How do you bind a patch of protein that is crowded with negative charge? Carboxylates are comfortable in water, and a binder that covers them has to compensate for the water it displaces. That is the problem posed by our target, an FCP1 homology domain-containing protein from Comamonadaceae, where a cluster of aspartates shares the site with tryptophans, arginines and several loops.

Here is the target sequence: MRKILFLDVDGVLNSVKSCAALGGYPHELTSREGFDWIAIKLLQRLCDSSGVQIVMSSAWRAWNKPEDFAKAFDLPVIDSTPRLHTKRGEEIQAWLDANDDIEAYVILDDDSDMLDSQQERFIKTNAKEGLTWTDFSKVCALFGESPFSGAARDREWKAREDARKPIAILIGEGAQ

And here is the starting minibinder, 70 residues long: VPVLFRDAEGRTVLRPQTPYQARVARRLMRENGVYPADGRDIDLTPEEREILIRAYRAAGGEESEERLRD

Predicted complex (target, then binder):
């Protein structure tokens, strides 16, 4: 059973805000400093902690293969939706219809041409802002995940383990 | 800004130079009720071409208009 995030690039991993701040929109995946790396790192943490995999649903898929996105963003991009002469939601549905064992999906996109049946799984970003904390929190909630699970748990767990080495003497082992 | 071109077969195509330009073209077309397949060369029907010309004119896309006239 797989958890799938259908991921757009423009208006999600970049924005009017990032364009203004960074001096333009990125034209290729290797223009790393042109993307919103806070957004990308949030998605990295979600994927690492939850096992969510990514299917690209972006115009960028005409220029780049799934492995190109995976390498550029360090994200588990496994596939791209088919490019059809139709709405984005129908491209996503075609992928879902062709793939078994999908436990849950979320669509993260700044466009609005999704199907009516997809609306409860669709998180629409504002292209001026890109992926916000609020949007990210909603994505996590739809997957049944805390937005703090990956980053907070890893950092908190490691800090606790480093601090606990003397304290661990007291737990379940008696006279230490 | 994306512009229209004719390919070697005489078909009208939209040839964005970057993925961002392709996204902008798709959004413009979607806002007008049409959904051509994404691509480096976006193959347009005659109806889609007329919609694009009208949308560019309304948005002040005069350079694109000149290219559309062949």
């Amino acid at each position: 059973m797989r958890k799938i995030l259908f991921l757009d690039v423009d208006g999600v991993l970049n924005s009017v805000k990032s364009c203004a701040a960074l001096g333009g929109y990125p034209h290729e995946l290797t223009s790393r400093e042109g993307f919103d790396w806070i957004a990308i790192k949030l998605l990295q943490r979600l994927c690492d902690s939850s096992g969510v995999q990514i299917v690209m649903s972006s115009a960028w898929r005409a220029w780049n293969k799934p492995e190109d996105f995976a390498k550029a963003f360090d994200l588990p991009v496994i596939d791209s939706t088919p490019r059809l002469h139709t709405k984005r939601g129908e491209e996503i549905q075609a992928w879902l219809d062709a793939n078994d064992d999908i436990e849950a999906y979320v669509i993260l996109d700044d466009d609005s041409d999704m199907l009516d049946s997809q609306q409860e799984r669709f998180i629409k970003t504002n292209a001026k802002e890109g992926l916000t904390w609020t949007d990210f929190s909603k994505v996590c909630a739809l997957f049944g995940e805390s937005p703090f699970s990956g980053a907070a748990r890893d950092r908190e767990w490691k800090a606790r383990e480093d601090a606990r080495k003397p304290i661990a003497i007291l737990i379940g082992e008696g006279a230490q | 800004v994306p512009v229209l071109f004719r390919d070697a077969e005489g078909r009208t195509v939209l040839r964005p130079q970057t993925p961002y330009q392709a996204r902008v073209a798709r959004r413009l077309m979607r806002e007008n009720g049409v959904y051509p397949a994404d691509g480096r060369d976006i193959d347009l029907t005659p109806e889609e071409r007329e919609i694009l010309i009208r949308a560019y004119r309304a948005a002040g896309g005069e350079e694109s208009e000149e290219r559309l006239r062949d």

The binder's first helix presents R23, R26, R27 and R30 to the target's acidic cluster of D8, D10, D110, D111 and D113. Binder P16, P19 and A22 gather around target W63, while a binder loop, from Y35 to R40, runs along target R83 to R88.

Each step makes one substitution in the template, meaning the best design so far. Computation, rather than measurement, supplies both the structures and the verdicts on whether binding strengthens, weakens or holds.

## Step 1: R27->F

We begin in the first helix with R27->F, and predicted affinity falls steeply. The arginine forms a salt bridge with target D110, whereas the phenylalanine variant cannot be placed on the target with confidence. An uncharged ring presumably has little to offer a carboxylate.

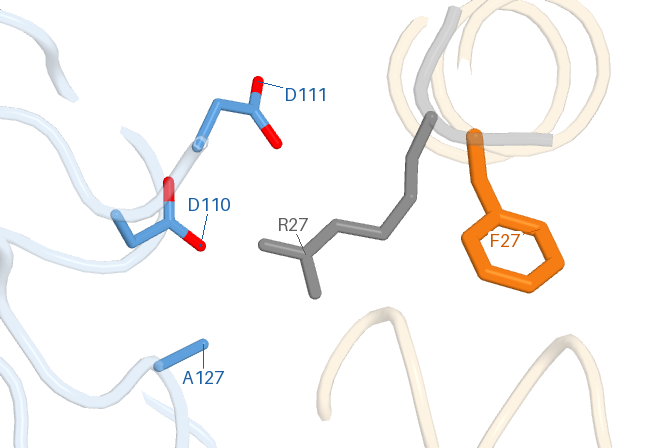
R27->F is overlaid on the earlier pose, with the old side chain gray, the new one orange, and target D110, D111 and A127 blue. These views use one predicted model apiece and draw its polar contacts as dashes; the text goes by what most predictions agree on, which may be fewer bonds.

## Step 2: R40->F

In the binder's loop, R40->F ranks far worse. R40 lies against target W63, and one might imagine a phenylalanine stacking there instead. But no reliable complex emerges, so a neighboring tryptophan is apparently not reason enough to install a ring.

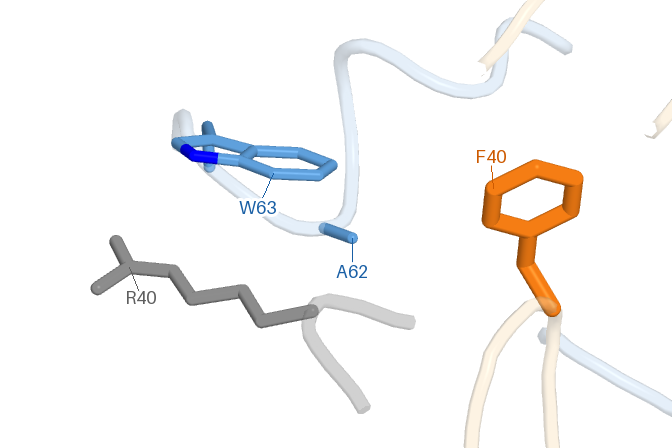
R40->F is superimposed on the earlier pose beside target A62 and W63.

## Step 3: Y20->F

Y20->F is predicted to be very damaging. This tyrosine, early in the first helix, rests against target Y25. Phenylalanine keeps the ring and drops only the hydroxyl, yet the binding mode becomes uncertain. The modelled contacts show no hydrogen bond from that hydroxyl to the target, and leave the penalty unexplained.

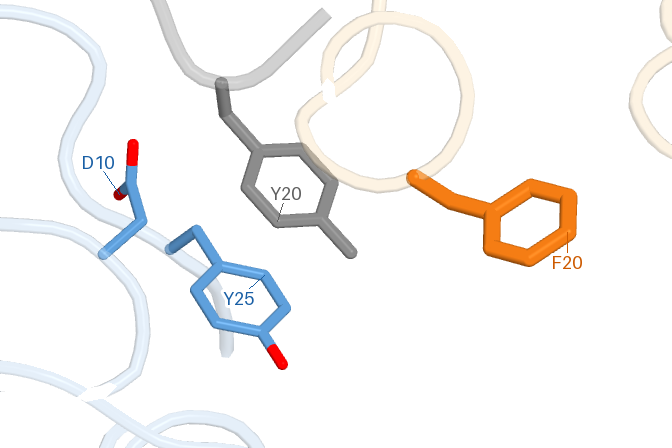
Y20->F appears on the earlier pose with target D10 and Y25.

## Step 4: P16->I

P16->I is expected to hurt a great deal. Proline sits in the loop just before the first helix and touches target W63; with isoleucine, there is no dependable arrangement to inspect. Both are nonpolar, which suggests that proline's compact ring or restricted backbone is what matters.

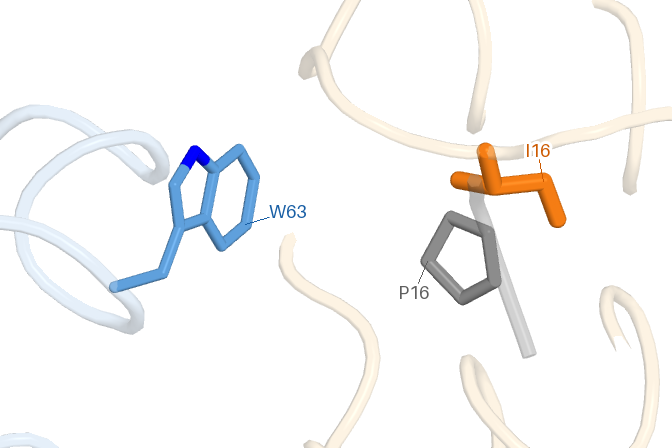
P16->I is shown next to target W63.

## Step 5: R27->H

Back in the helix, R27->H ranks worse. The template's salt bridge to target D110 again gives way to an uncertain placement. Histidine is polar, perhaps why it costs less than phenylalanine, but it is short and mostly neutral. Neither replacement supplies arginine's reach and steady charge.

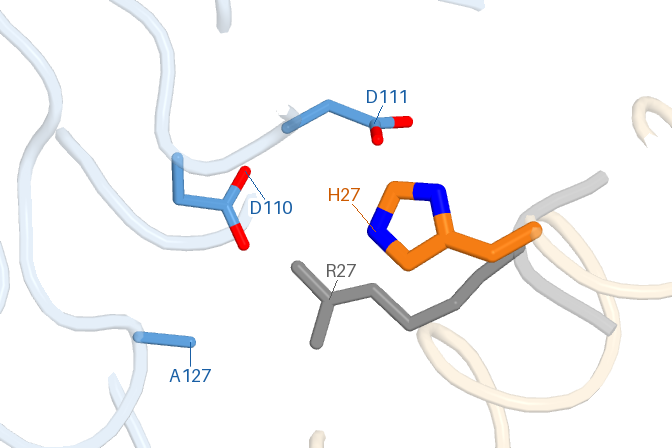
R27->H is drawn with target D110, D111 and A127.

## Step 6: A37->L

With A37->L, predicted affinity falls sharply. This loop alanine nestles against target L84. A leucine could in principle bury more nonpolar surface, but the variant finds no convincing fit. There may simply be too little room.

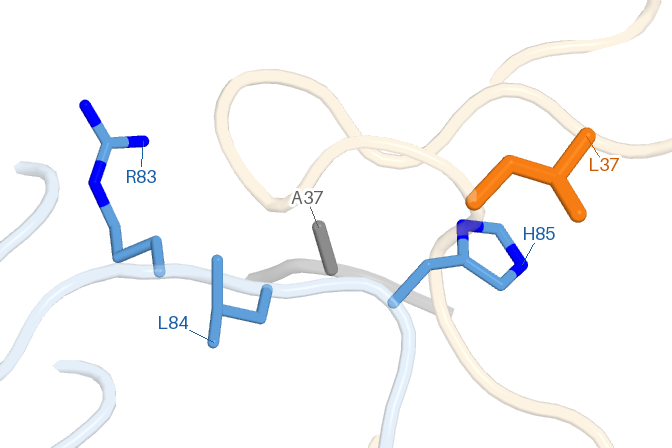
A37->L is laid over the earlier pose near target R83, L84 and H85.

## Step 7: P36->F

One residue earlier, P36->F ranks much worse. Proline only grazes target L84 and H85, so there is little direct contact to lose, yet the variant's position on the target is unresolved. The large, rigid ring may disturb the surrounding loop.

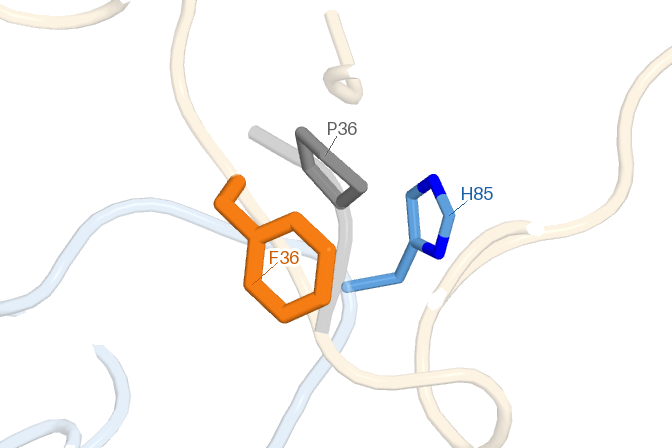
P36->F is placed on the earlier pose beside target H85.

## Step 8: A22->L

A22->L is predicted to do heavy damage. The alanine's methyl group, on the first helix, meets target W63, and no trustworthy complex is obtained with leucine. A likely reading is that a small side chain lets the helix approach the tryptophan, while a larger one holds it off.

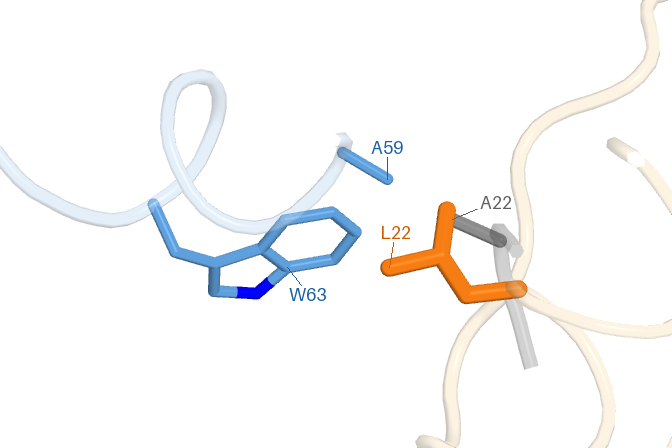
A22->L is overlaid on the earlier pose with target A59 and W63.

## Step 9: P36->N

A polar option in the loop, P36->N, is expected to hurt badly. We exchange proline's glancing contact with target L84 and H85 for a poorly defined binding mode. Asparagine frees the backbone and removes nonpolar surface, and this comparison cannot separate the two effects.

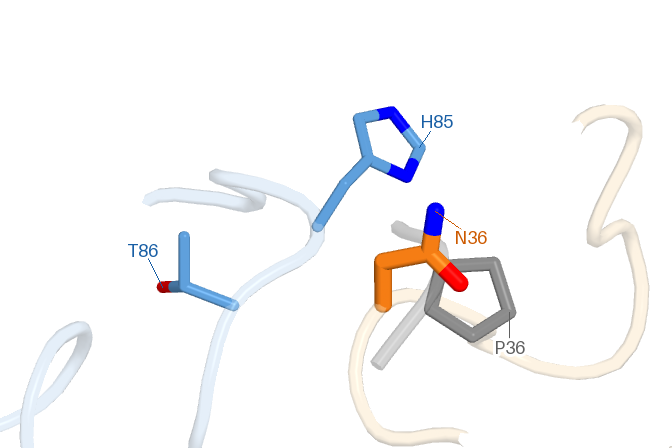
P36->N is shown with target H85 and T86.

## Step 10: R40->P

Predicted affinity falls a long way with R40->P. Arginine's long side chain reaches target W63, while the proline variant has no secure placement. Proline is short, lacks a backbone NH and constrains the loop, and any of these could contribute.

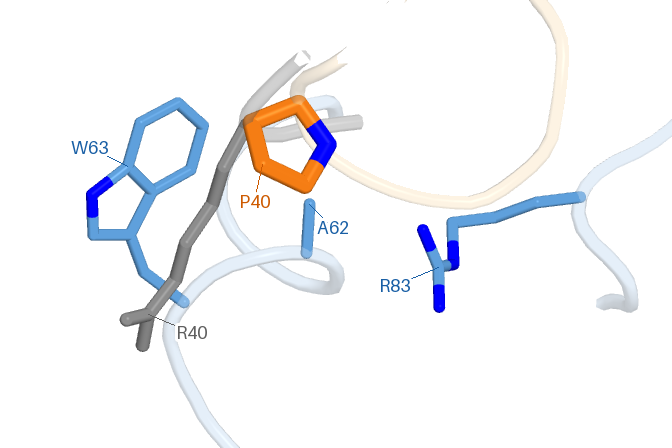
R40->P is superimposed on the earlier pose near target A62, W63 and R83.

## Step 11: D38->I

D38->I ranks worse than the template. This loop aspartate forms salt bridges with target R61 and R88, contacts A59 and R83, and has a backbone hydrogen bond with R83. The isoleucine variant cannot be positioned reliably. It removes a possible repulsion from target E91, but losing the charge that pairs with the arginines probably outweighs that relief.

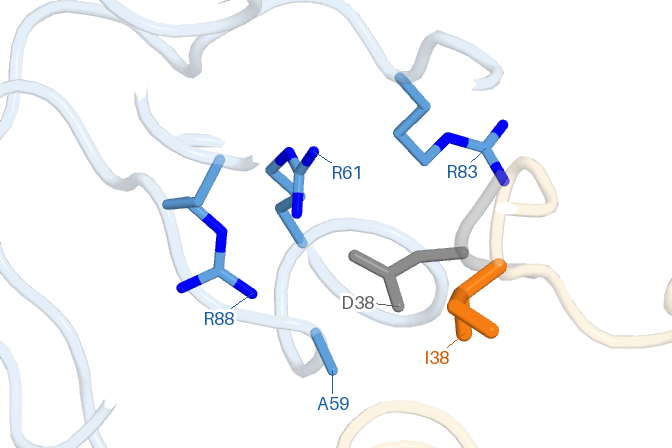
D38->I is drawn among target A59, R61, R83 and R88.

## Step 12: R23->K

With R23->K in the first helix, predicted affinity rises greatly, and this variant becomes the template. Arginine forms salt bridges with target D8, D110 and D111 and leans on D10. Lysine keeps all of that and adds a hydrogen bond to the backbone of D10. Binder Y20 now touches target D10 as well.

Why should two positive residues differ so much? Arginine spreads its charge over a broad, flat group, whereas lysine ends in a compact ammonium. The smaller tip plausibly sits better among the converging aspartates.

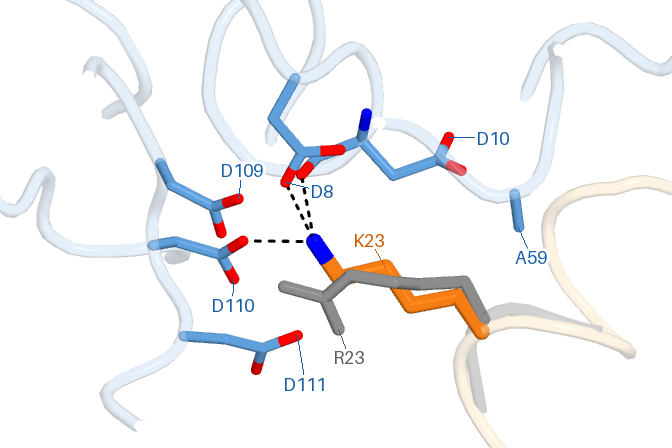
R23->K is shown with target D8, D10, A59, D109, D110 and D111.

## Step 13: V1->P

At the binder's N-terminus, V1->P ranks far worse than the K23 template. Valine makes no lasting contact with the target, and yet proline leaves the whole placement in doubt. The interface contacts offer no explanation.

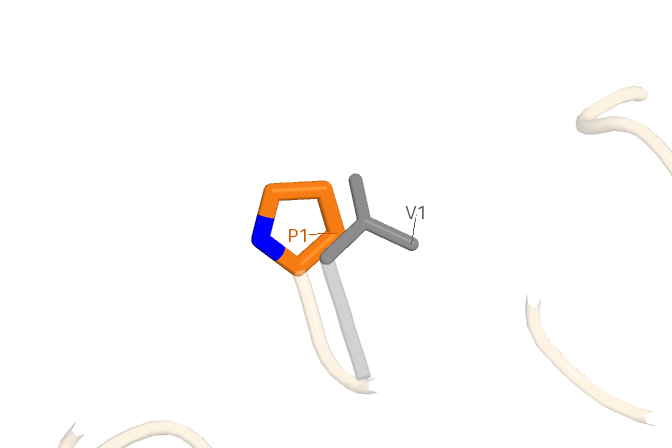
V1->P is overlaid on the earlier pose, with no target residue close enough to draw.

## Step 14: R40->E

The charge reversal R40->E is predicted to be severely damaging. In the current template, R40 lies against target A62 and W63 and hydrogen bonds to the backbone of A62. Glutamate instead contacts target H85 and hydrogen bonds to it.

The effects spread. Binder R26 gains a hydrogen bond to the backbone of target T86, binder R30 a salt bridge with target D113, and binder A37 a contact with target R83. Meanwhile, K23 loses its salt bridge with target D111, R30 its hydrogen bond to target S112, and Y35 its backbone pairing with target T86. Taken with the phenylalanine and proline results, this suggests that arginine is particularly suited to the surface around target W63.

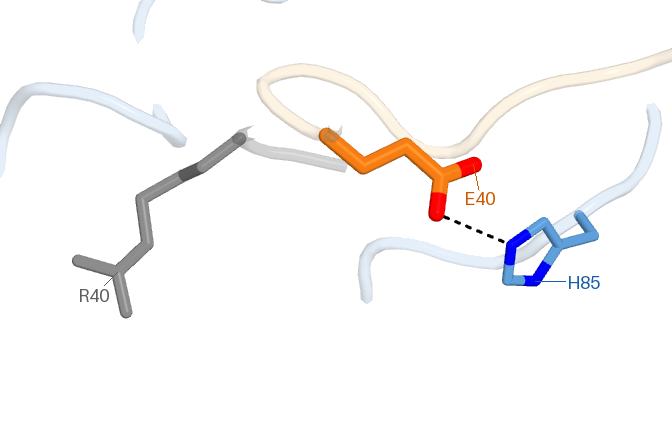
R40->E appears beside target H85, with the old binder laid onto the new pose.

## Step 15: P36->N

P36->N returns, now alongside K23, and predicted affinity again falls steeply. Proline still just brushes target L84 and H85, and the asparagine variant still lacks a well-defined complex. The lysine evidently does not rescue it.

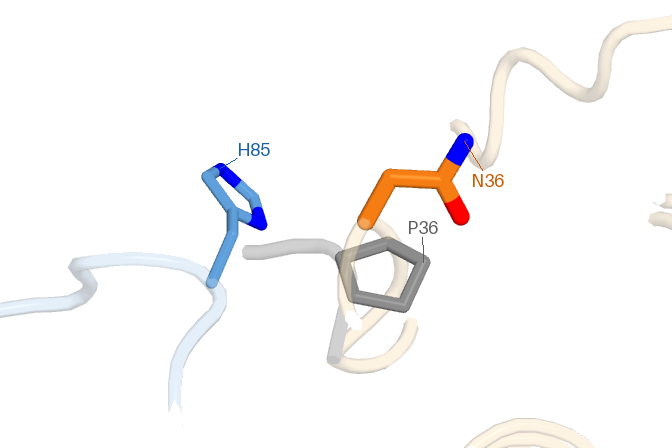
P36->N is drawn next to target H85.

## Step 16: E66->L

Near the binder's C-terminus, E66->L is expected to help, and it joins K23 in the template. Neither glutamate nor leucine holds a steady contact with the target, so the interface does not account for the gain. Removing a negative charge might suit an acidic site, or the effect might lie within the binder, but both ideas are conjecture.

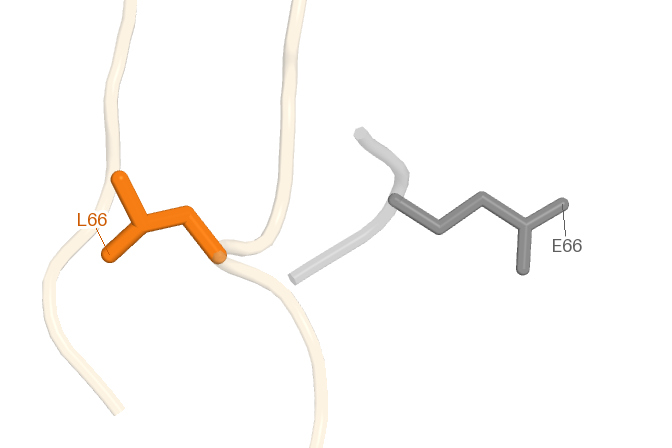
E66->L is shown with the old binder laid onto the new pose and no target residue near enough to draw.

## Step 17: G39->K

G39->K ranks much worse. This loop glycine skims target A62, W63 and R83, and with lysine the model settles on no convincing arrangement. Glycine can adopt backbone angles that other residues resist, and the turn may need them. A new positive charge near target R83 could also be unwelcome.

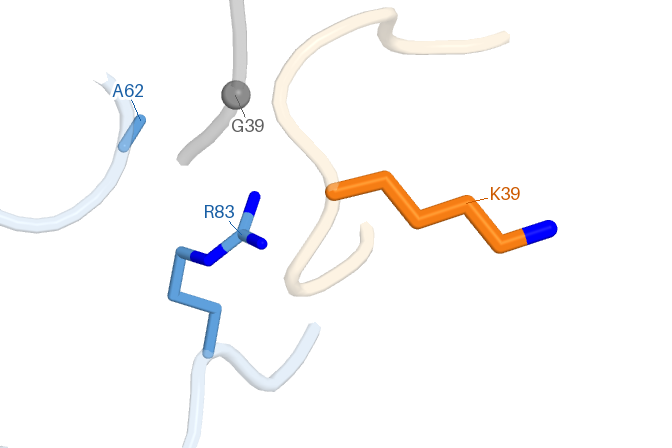
G39->K is superimposed on the earlier pose with target A62 and R83.

## Step 18: P36->L

P36->L is predicted to be advantageous, and it is carried forward. Like proline, leucine makes only slight contact with target L84 and H85; the differences lie elsewhere. Binder A37 now meets target H85, binder R26 hydrogen bonds to the backbone of target T86, and binder R30 adds a salt bridge with target D113. In exchange, K23 gives up its salt bridge with target D111, Y35 its backbone hydrogen bond with target T86, and binder E48 its hydrogen bond to target H85.

Notice that several of these shifts also accompany R40->E, so they cannot by themselves explain the gain. Since phenylalanine and asparagine both rank far worse here, the loop may prefer an aliphatic side chain of moderate size.

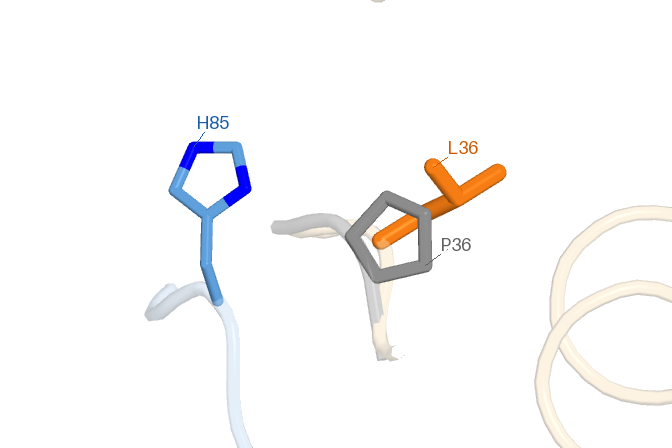
P36->L is shown beside target H85.

## What the target asks of a binder

The best design overall carries R23->K, P36->L and E66->L. It ranks far better than the start, and its interface is predicted with confidence.

Its sequence is: VPVLFRDAEGRTVLRPQTPYQAKVARRLMRENGVYLADGRDIDLTPEEREILIRAYRAAGGEESELRLRD

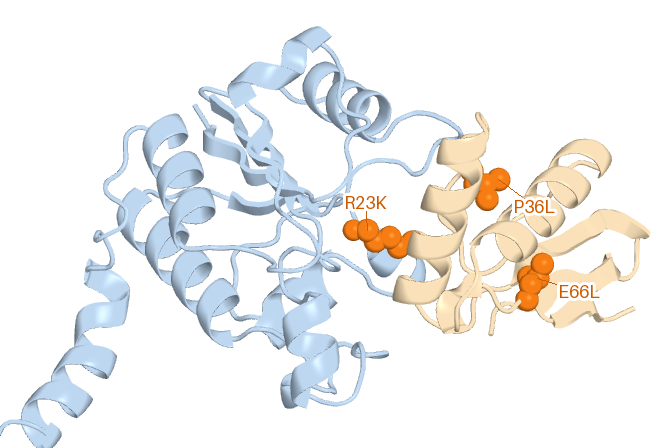
The whole final complex shows the target in pale blue and the binder in pale orange, with side chains that differ from the start as orange spheres.

At the acidic cluster, the predictions favor a positively charged helix, with lysine rather than arginine at position 23 to reach target D8, D110 and the backbone of D10. Binder R26 and R30 pair with target D111 and D113, although neither is varied here. Arginine is also preferred to histidine or phenylalanine at 27 in the starting design, even though its salt bridge is absent from the final model.

Around target W63, they favor proline at 16, a small alanine at 22 and arginine at 40, with the untested binder P19 contacting both W60 and W63. Position 20 does better as tyrosine than as phenylalanine. In the binder's loop, the preferred pattern is leucine at 36, alanine at 37, aspartate at 38 to meet target R61 and R88, and glycine at 39. Away from the interface, valine at 1 and leucine at 66 are favored for reasons that remain unclear.

What the predictions discourage is enlarging the small residues at 22, 37 and 39, removing charges that have partners on the target, and assuming that a similar side chain will be an equivalent one.